A tyrosine on a strand, alongside helices bearing aromatic and acidic side chains, was the landmark of this site on the DUF5817 domain-containing protein from a Thermoplasmatota archaeon. The binder was a nanobody. Every structure was modelled, and every outcome came from comparing computed interface scores, with nothing measured.

The target, possibly one domain of the full protein: MKQHKKYAVIVCNTCKQPKITETKQKTTKCMRCGKTLQLSKTSFVYETNTLSEAQQVIGQINASKDDHLDEFKTFLKKSR

The starting nanobody: QVQLQESGGGLVQAGGSLRLSCAASGRTSILLVMGWFRQAPGKEREFVATVGLINGRTVYADFVKGRFTLSRDNAKNMVYLQMNSLKPEDTAVYYCGASIIGTDPSNPARFAYWGQGTQVTVSS

In silico complex, binder last:
């Protein structure tokens, strides 16, 4: 049985903005576009028990701008 | 966008050691996990060891704990697999893999980038 991490980095299905969410939630809201995201239907880019790790990942994604998000989107289409 | 090049494979007697190297080049800033998988003829690709590039944390398959050590050189985008106490069942092609996803790092489906592989043969 896989241990649950406290935080996840996700990407909004609509506006493609990355955000941090607590994994105990069933939903979270994208503040950019307002869409409610169901965590059970959202792919996690990263998970960690440490908020600062999640913030580092967000910073790395934002620093690479569209490159990481484009690769992530392409990979998700290939994998499932 | 990312290229991986393995080296260090070869033929070694049972009980011997080998050190595998993997160099990542290209757009390596998008990578979150790097590591090693292996594949013997007629079998599926099997998880060996991975390291998180943000937190430095390593994960090992149960069969290799204590015998193999994964390390990295941050300055050169290199990961290394030190393999000690090698057994004939360790014979396989070893692949370096890299992932842009930091979840479930033992699952080869998470890995977008692969090297061409390096052969490790352990004679009895």
């Amino acid at each position: 049985m896989k241990q649950h991490k406290k935080y996840a980095v996700i990407v909004c299905n609509t506006c493609k903005q990355p955000k941090i969410t607590e994994t105990k939630q069933k939903t979270t809201k994208c503040m950019r576009c307002g869409k409610t995201l169901q965590l059970s239907k959202t792919s996690f880019v990263y998970e960690t028990n440490t908020l600062s790790e999640a913030q580092q990942v967000i910073g790395q994604i934002n620093a690479s701008k569209d490159d990481h998000l484009d690769e992530f989107k392409t990979f998700l289409k290939k994998s499932r | 966008q990312v290229q991986l090049q393995e080296s260090g494979g070869g033929l070694v007697q049972a009980g011997g050691s080998l050190r595998l190297s993997c160099a990542a080049s290209g757009r390596t800033s998008i990578l979150l996990v790097m590591g090693w998988f292996r594949q013997a003829p007629g079998k599926e690709r099997e998880f060996v060891a991975t390291v998180g590039l943000i937190n430095g944390r390593t994960v090992y398959a149960d069969f290799v704990k204590g015998r193999f050590t994964l390390s990295r050189d941050n300055a050169k985008n290199m990961v290394y697999l030190q393999m000690n106490s090698l057994k004939p069942e360790d014979t396989a092609v070893y692949y370096c893999g890299a992932s842009i996803i930091g979840t479930d790092p033992s699952n080869p489906a998470r890995f977008a980038y692969w090297g061409q592989g390096t052969q490790v043969t352990v004679s009895s």

Numbering runs sequentially along each chain and follows no antibody scheme. At the start, the binder's CDR3 met the strand, with Thr103 against the target's Phe44, Tyr46 and Glu47, and Gly102 hydrogen-bonded to the target's Val45. In CDR1, Arg27 formed a salt bridge with target Asp67, and in CDR2, Asn55 hydrogen-bonded to target Glu53. Each round mutated the best nanobody so far, called the parent sequence, and was compared with it.

Round 1 changed isoleucine 101 to threonine and scored above the starting design. In CDR3, isoleucine had rested against the target's Val45, Phe72 and Phe75, whereas threonine kept only Phe72. Lost packing does not explain a gain, though a smaller, more polar branched residue may have fitted better beside the strand. The mutation was carried forward.

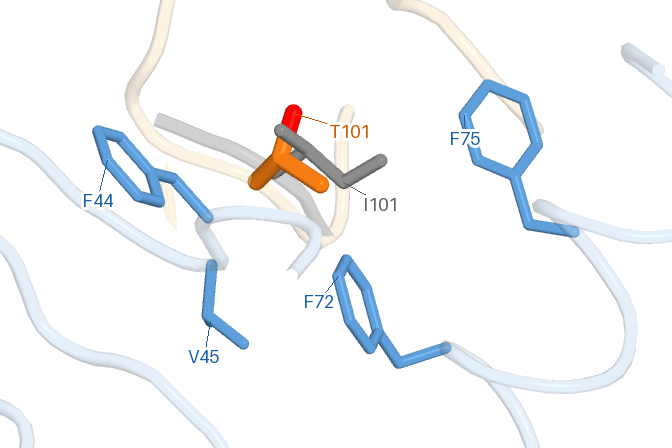
Isoleucine 101 (gray) to threonine (orange), with the target's Phe44, Val45, Phe72 and Phe75 in blue. Here and below, any dashes link polar atoms that lie close in one sampled model; a bond that most other predictions lack is treated as absent in the text.

Round 2 combined glycine 102 to isoleucine, alanine 109 to asparagine and phenylalanine 111 to methionine, and was predicted to be severely damaging. Within CDR3, Gly102 had made a backbone-to-backbone hydrogen bond with target Val45, while the other two only grazed target Phe75. The variant could not be placed reliably on the target and was dropped. Crowding at the strand was a plausible cause, but this round could not separate the mutations.

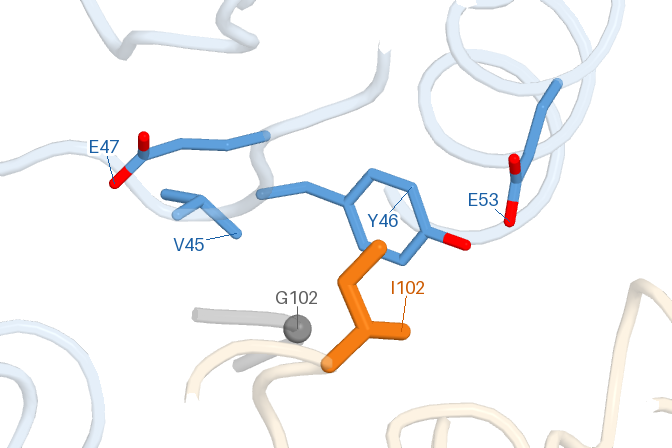
Glycine 102 to isoleucine, with the target's Val45, Tyr46, Glu47 and Glu53.

In round 3, isoleucine 100 to asparagine, glycine 102 to tryptophan and tyrosine 113 to histidine together scored far below the parent sequence. Ile100 had bonded through its backbone to the target's His68 and lain against Glu71, Phe72 and Phe75; Gly102 had paired with target Val45, and Tyr113 had hydrogen-bonded to target Glu71. No dependable complex emerged, and the set was discarded. With helix packing, strand pairing and a polar contact all at risk, no single mutation could be blamed.

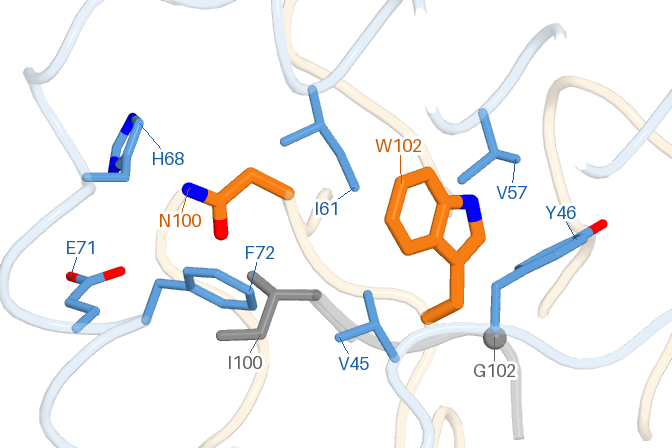
Glycine 102 to tryptophan and isoleucine 100 to asparagine, with target residues including Val45, Tyr46, His68 and Phe72.

Alanine 109 to glutamate, in round 4, was predicted to be harmless, leaving the score about level. Alanine had brushed the target's Phe75, and glutamate brushed both Phe75 and Ser79. This CDR3 position seemed too peripheral for the charge to matter, and the parent sequence stayed unchanged.

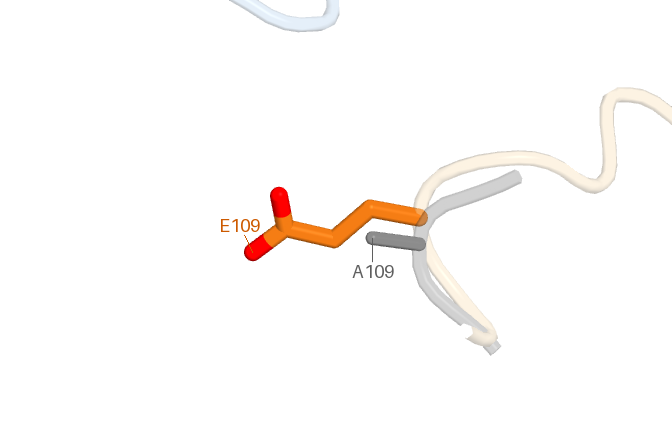
Alanine 109 to glutamate, with no target residue near enough to draw.

Round 5 took leucine 32 to tyrosine and was far inferior by the score. This CDR1 leucine had leaned on the target's Tyr46, but the tyrosine variant found no convincing placement and was set aside. Either the larger ring or its polar hydroxyl could have been responsible.

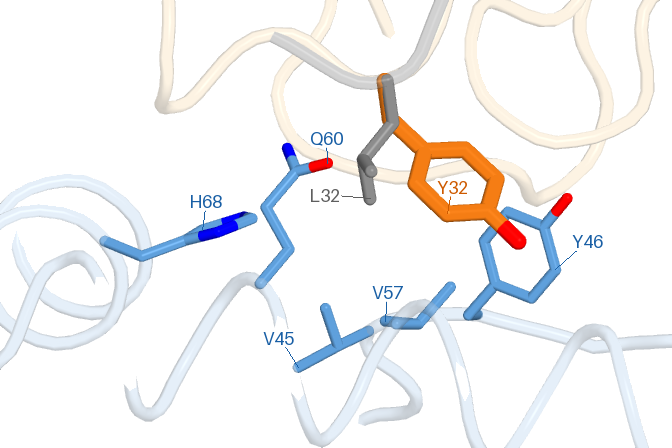
Leucine 32 to tyrosine, laid onto the earlier design's pose, with the target's Val45, Tyr46, Val57, Gln60 and His68.

Round 6 joined isoleucine 30 to serine, glycine 102 to glutamine and alanine 109 to valine, a set predicted to be very harmful. In CDR1, Ile30 had covered the target's Asp67, His68 and Glu71, with a backbone hydrogen bond to His68. The variant's position on the target was uncertain, and it was not kept. Serine may have given up that packing, or glutamine may have disturbed the pairing with target Val45; Ala109 had little contact to lose.

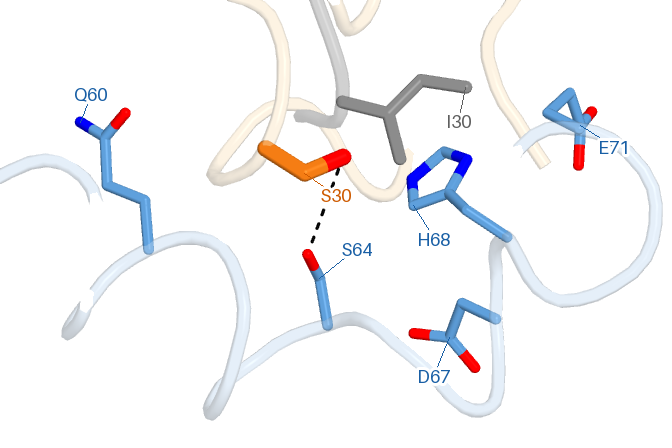
Isoleucine 30 to serine, with the target's Gln60, Ser64, Asp67, His68 and Glu71.

Round 7 took leucine 32 to phenylalanine and was superior by the score. Where leucine had reached only the target's Tyr46, the ring nestled among Val45, Tyr46, Val57, Gln60, Ile61 and His68. The binder's Gly102 also gained a backbone hydrogen bond with target Glu47. Phenylalanine appeared to fill a largely nonpolar pocket between strand and helices, suggesting that tyrosine's difficulty had been burying its hydroxyl. This became the parent sequence.

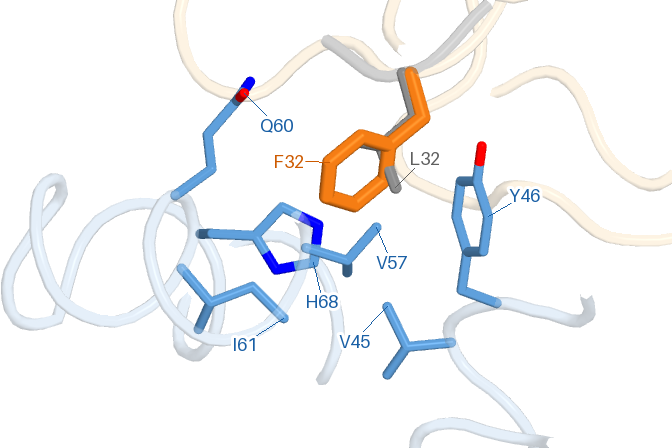
Leucine 32 to phenylalanine, with the target's Val45, Tyr46, Val57, Gln60, Ile61 and His68.

In round 8, glycine 52 to arginine, arginine 57 to serine and alanine 109 to glutamate were together predicted to be advantageous. Neither CDR2 position, 52 or 57, had held a steady contact before. Arg52 now formed a salt bridge with the target's Glu53, lay against and hydrogen-bonded to its Tyr46, and bonded to the backbone of its Glu47, despite the like charge of target Lys5 nearby. The binder's Ser57 made no lasting contact, and Glu109 only skimmed the target.

Elsewhere, binder Leu31 gained a backbone bond to target Gln60, binder Thr101 reached target Phe75, and binder Ile54 traded target Tyr46 for Val57, while binder Asn55 lost its packing against target Glu53. The contacts pointed toward Arg52, but it was never tested alone. All three mutations were carried forward.

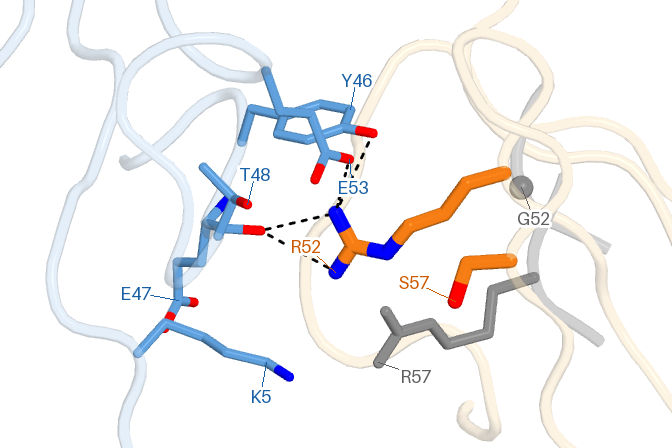
Glycine 52 to arginine and arginine 57 to serine, with the target's Lys5, Tyr46, Glu47, Thr48 and Glu53.

Tyrosine 113 to phenylalanine, in round 9, scored far below the parent sequence. The mutation removed the hydroxyl available to bond with target Glu71, and no trustworthy complex was predicted. Since the ring was preserved, that hydrogen bond probably mattered greatly. Tyrosine stayed.

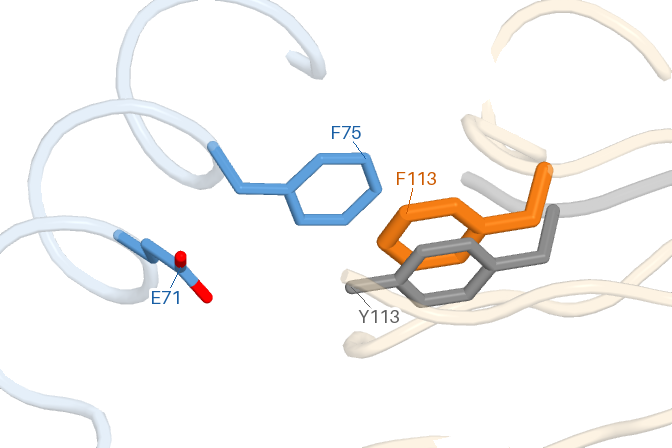
Tyrosine 113 to phenylalanine, with the target's Glu71 and Phe75.

Round 10 changed isoleucine 54 to leucine, which was predicted to be tolerated, with no clear gain. Both isomers sat against the target's Gln56 and Val57, so the exact branching seemed unimportant. Binder Phe32 lost touch with target Val45, and binder Ile100 with target Phe75, at no evident cost. Isoleucine was retained.

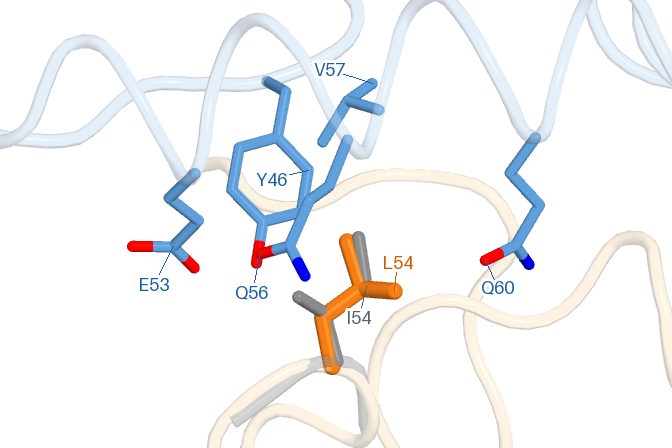
Isoleucine 54 to leucine, with the target's Tyr46, Glu53, Gln56, Val57 and Gln60.

With serine 29 to arginine, round 11 scored about level with the parent sequence. Either residue bonded to target Gln60 through the CDR1 backbone, which may be why a long, charged side chain made little difference. The mutation was not adopted.

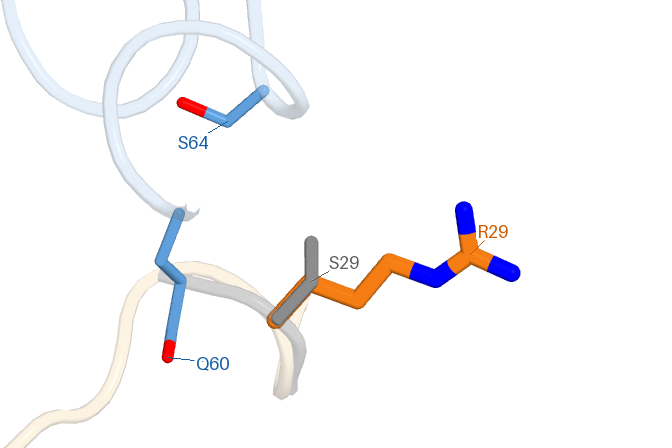
Serine 29 to arginine, with the target's Gln60 and Ser64.

Round 12, phenylalanine 32 to serine, was predicted to be highly damaging. The ring had spanned the pocket from the target's Val45 and Tyr46 to its Ile61 and His68, and without it the nanobody had no reliable placement. A small polar residue presumably left that space empty. Phenylalanine remained.

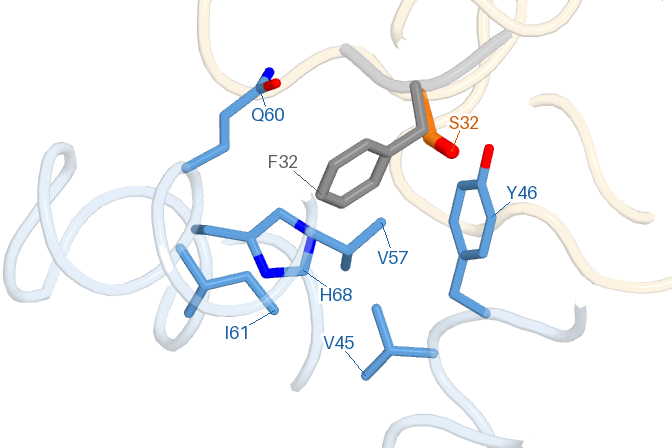
Phenylalanine 32 to serine, laid onto the earlier design's pose, with target residues including Tyr46, Val57, Ile61 and His68.

Round 13 combined leucine 31 to threonine, arginine 110 to tyrosine and tyrosine 113 to arginine, and was inferior by the score. Thr31 lost the backbone bond to target Gln60, and Arg113 did not hold target Glu71 despite their opposite charges. Tyr110 settled against target Phe75, which arginine had only grazed, but the binder's Ile100 and Ala112 both left that ring, and its Phe32 left target Val45. The losses apparently outweighed the new contact, and the set was dropped.

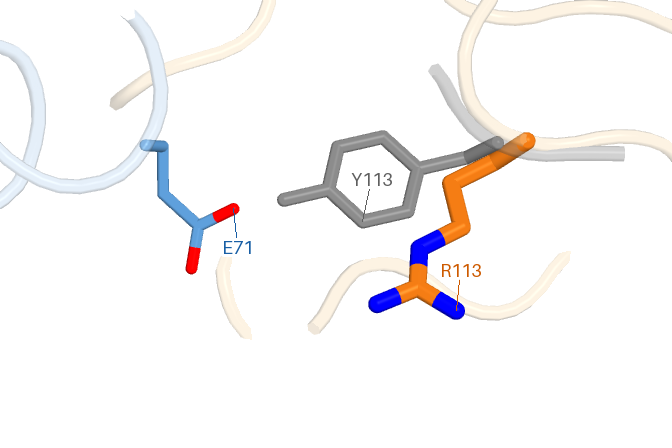
Tyrosine 113 to arginine, with the target's Glu71.

Glycine 102 to isoleucine, alone in round 14, scored far below the parent sequence. Glycine had paired with the backbone of target Val45 and Glu47, whereas the variant gave no credible complex. So close an approach probably left no room for a bulky side chain, a reading consistent with the earlier sets containing isoleucine, tryptophan or glutamine here. Glycine was kept.

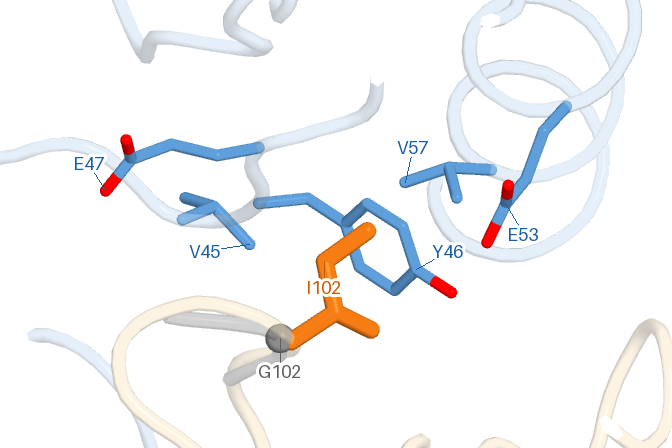
Glycine 102 to isoleucine, laid onto the earlier design's pose, with target residues including Val45, Tyr46 and Glu47.

In round 15, serine 29 to leucine was predicted to be very harmful. Serine had offered only its backbone bond to target Gln60, yet the leucine variant could not be positioned with confidence and was discarded. The contacts did not explain this, and the tolerance of arginine argued against size alone.

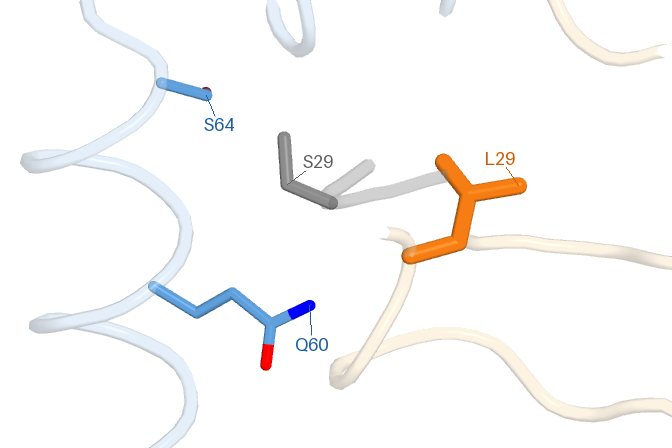
Serine 29 to leucine, laid onto the earlier design's pose, with the target's Gln60 and Ser64.

Round 16 changed threonine 101 to serine and scored below the parent sequence. Serine gained a hydrogen bond to the backbone of target Val45 but gave up packing against target Phe72 and Phe75, and binder Phe32 slipped off Val45. Threonine was retained; it may have struck a balance, less bulky than isoleucine yet still offering the rings a methyl group.

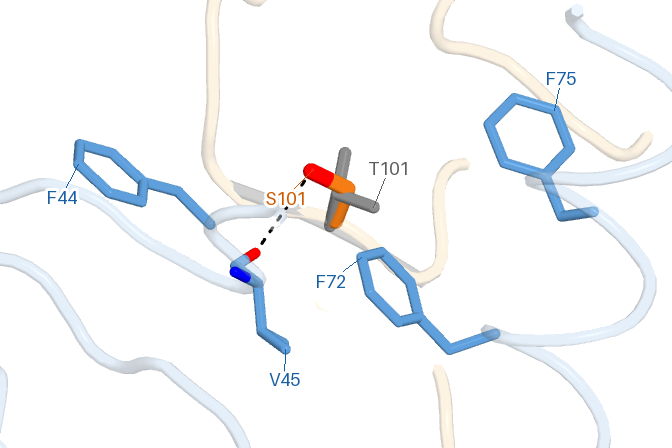
Threonine 101 to serine, with the target's Phe44, Val45, Phe72 and Phe75.

The best design came from round 8 and scored far above the start, with a confidently predicted interface. It carried leucine 32 to phenylalanine, glycine 52 to arginine, arginine 57 to serine, isoleucine 101 to threonine and alanine 109 to glutamate.

Its sequence: QVQLQESGGGLVQAGGSLRLSCAASGRTSILFVMGWFRQAPGKEREFVATVRLINGSTVYADFVKGRFTLSRDNAKNMVYLQMNSLKPEDTAVYYCGASITGTDPSNPERFAYWGQGTQVTVSS

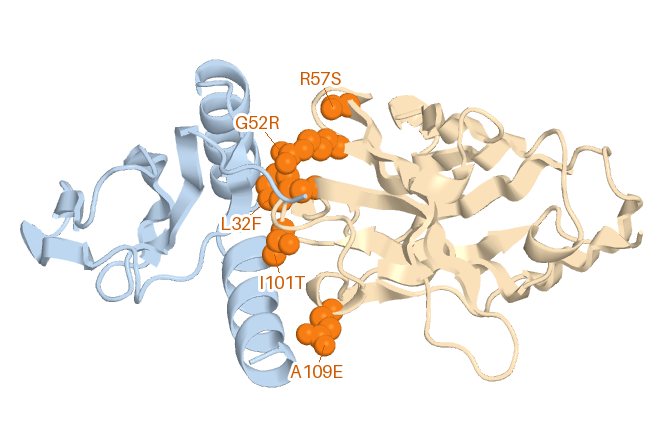
The whole final complex, with the target pale blue, the binder pale orange and side chains that differ from the start as orange spheres.

The predictions favored a binder with phenylalanine at 32 for the pocket beside target Tyr46, glycine at 102 for backbone pairing with the strand, threonine at 101 against target Phe72 and Phe75, and tyrosine at 113 for target Glu71. Arginine at 52 appeared to suit target Tyr46 and Glu53, and isoleucines at 30 and 100 covered the helical surface, though none of these was tested singly. The binder's Arg27, Asn55 and Thr103 also made contacts but were never varied. There was room for arginine at 29, leucine at 54 and glutamate at 109. The predictions disfavored bulk at 102, tyrosine or serine at 32, leucine at 29, isoleucine or serine at 101, and loss of the hydroxyl at 113.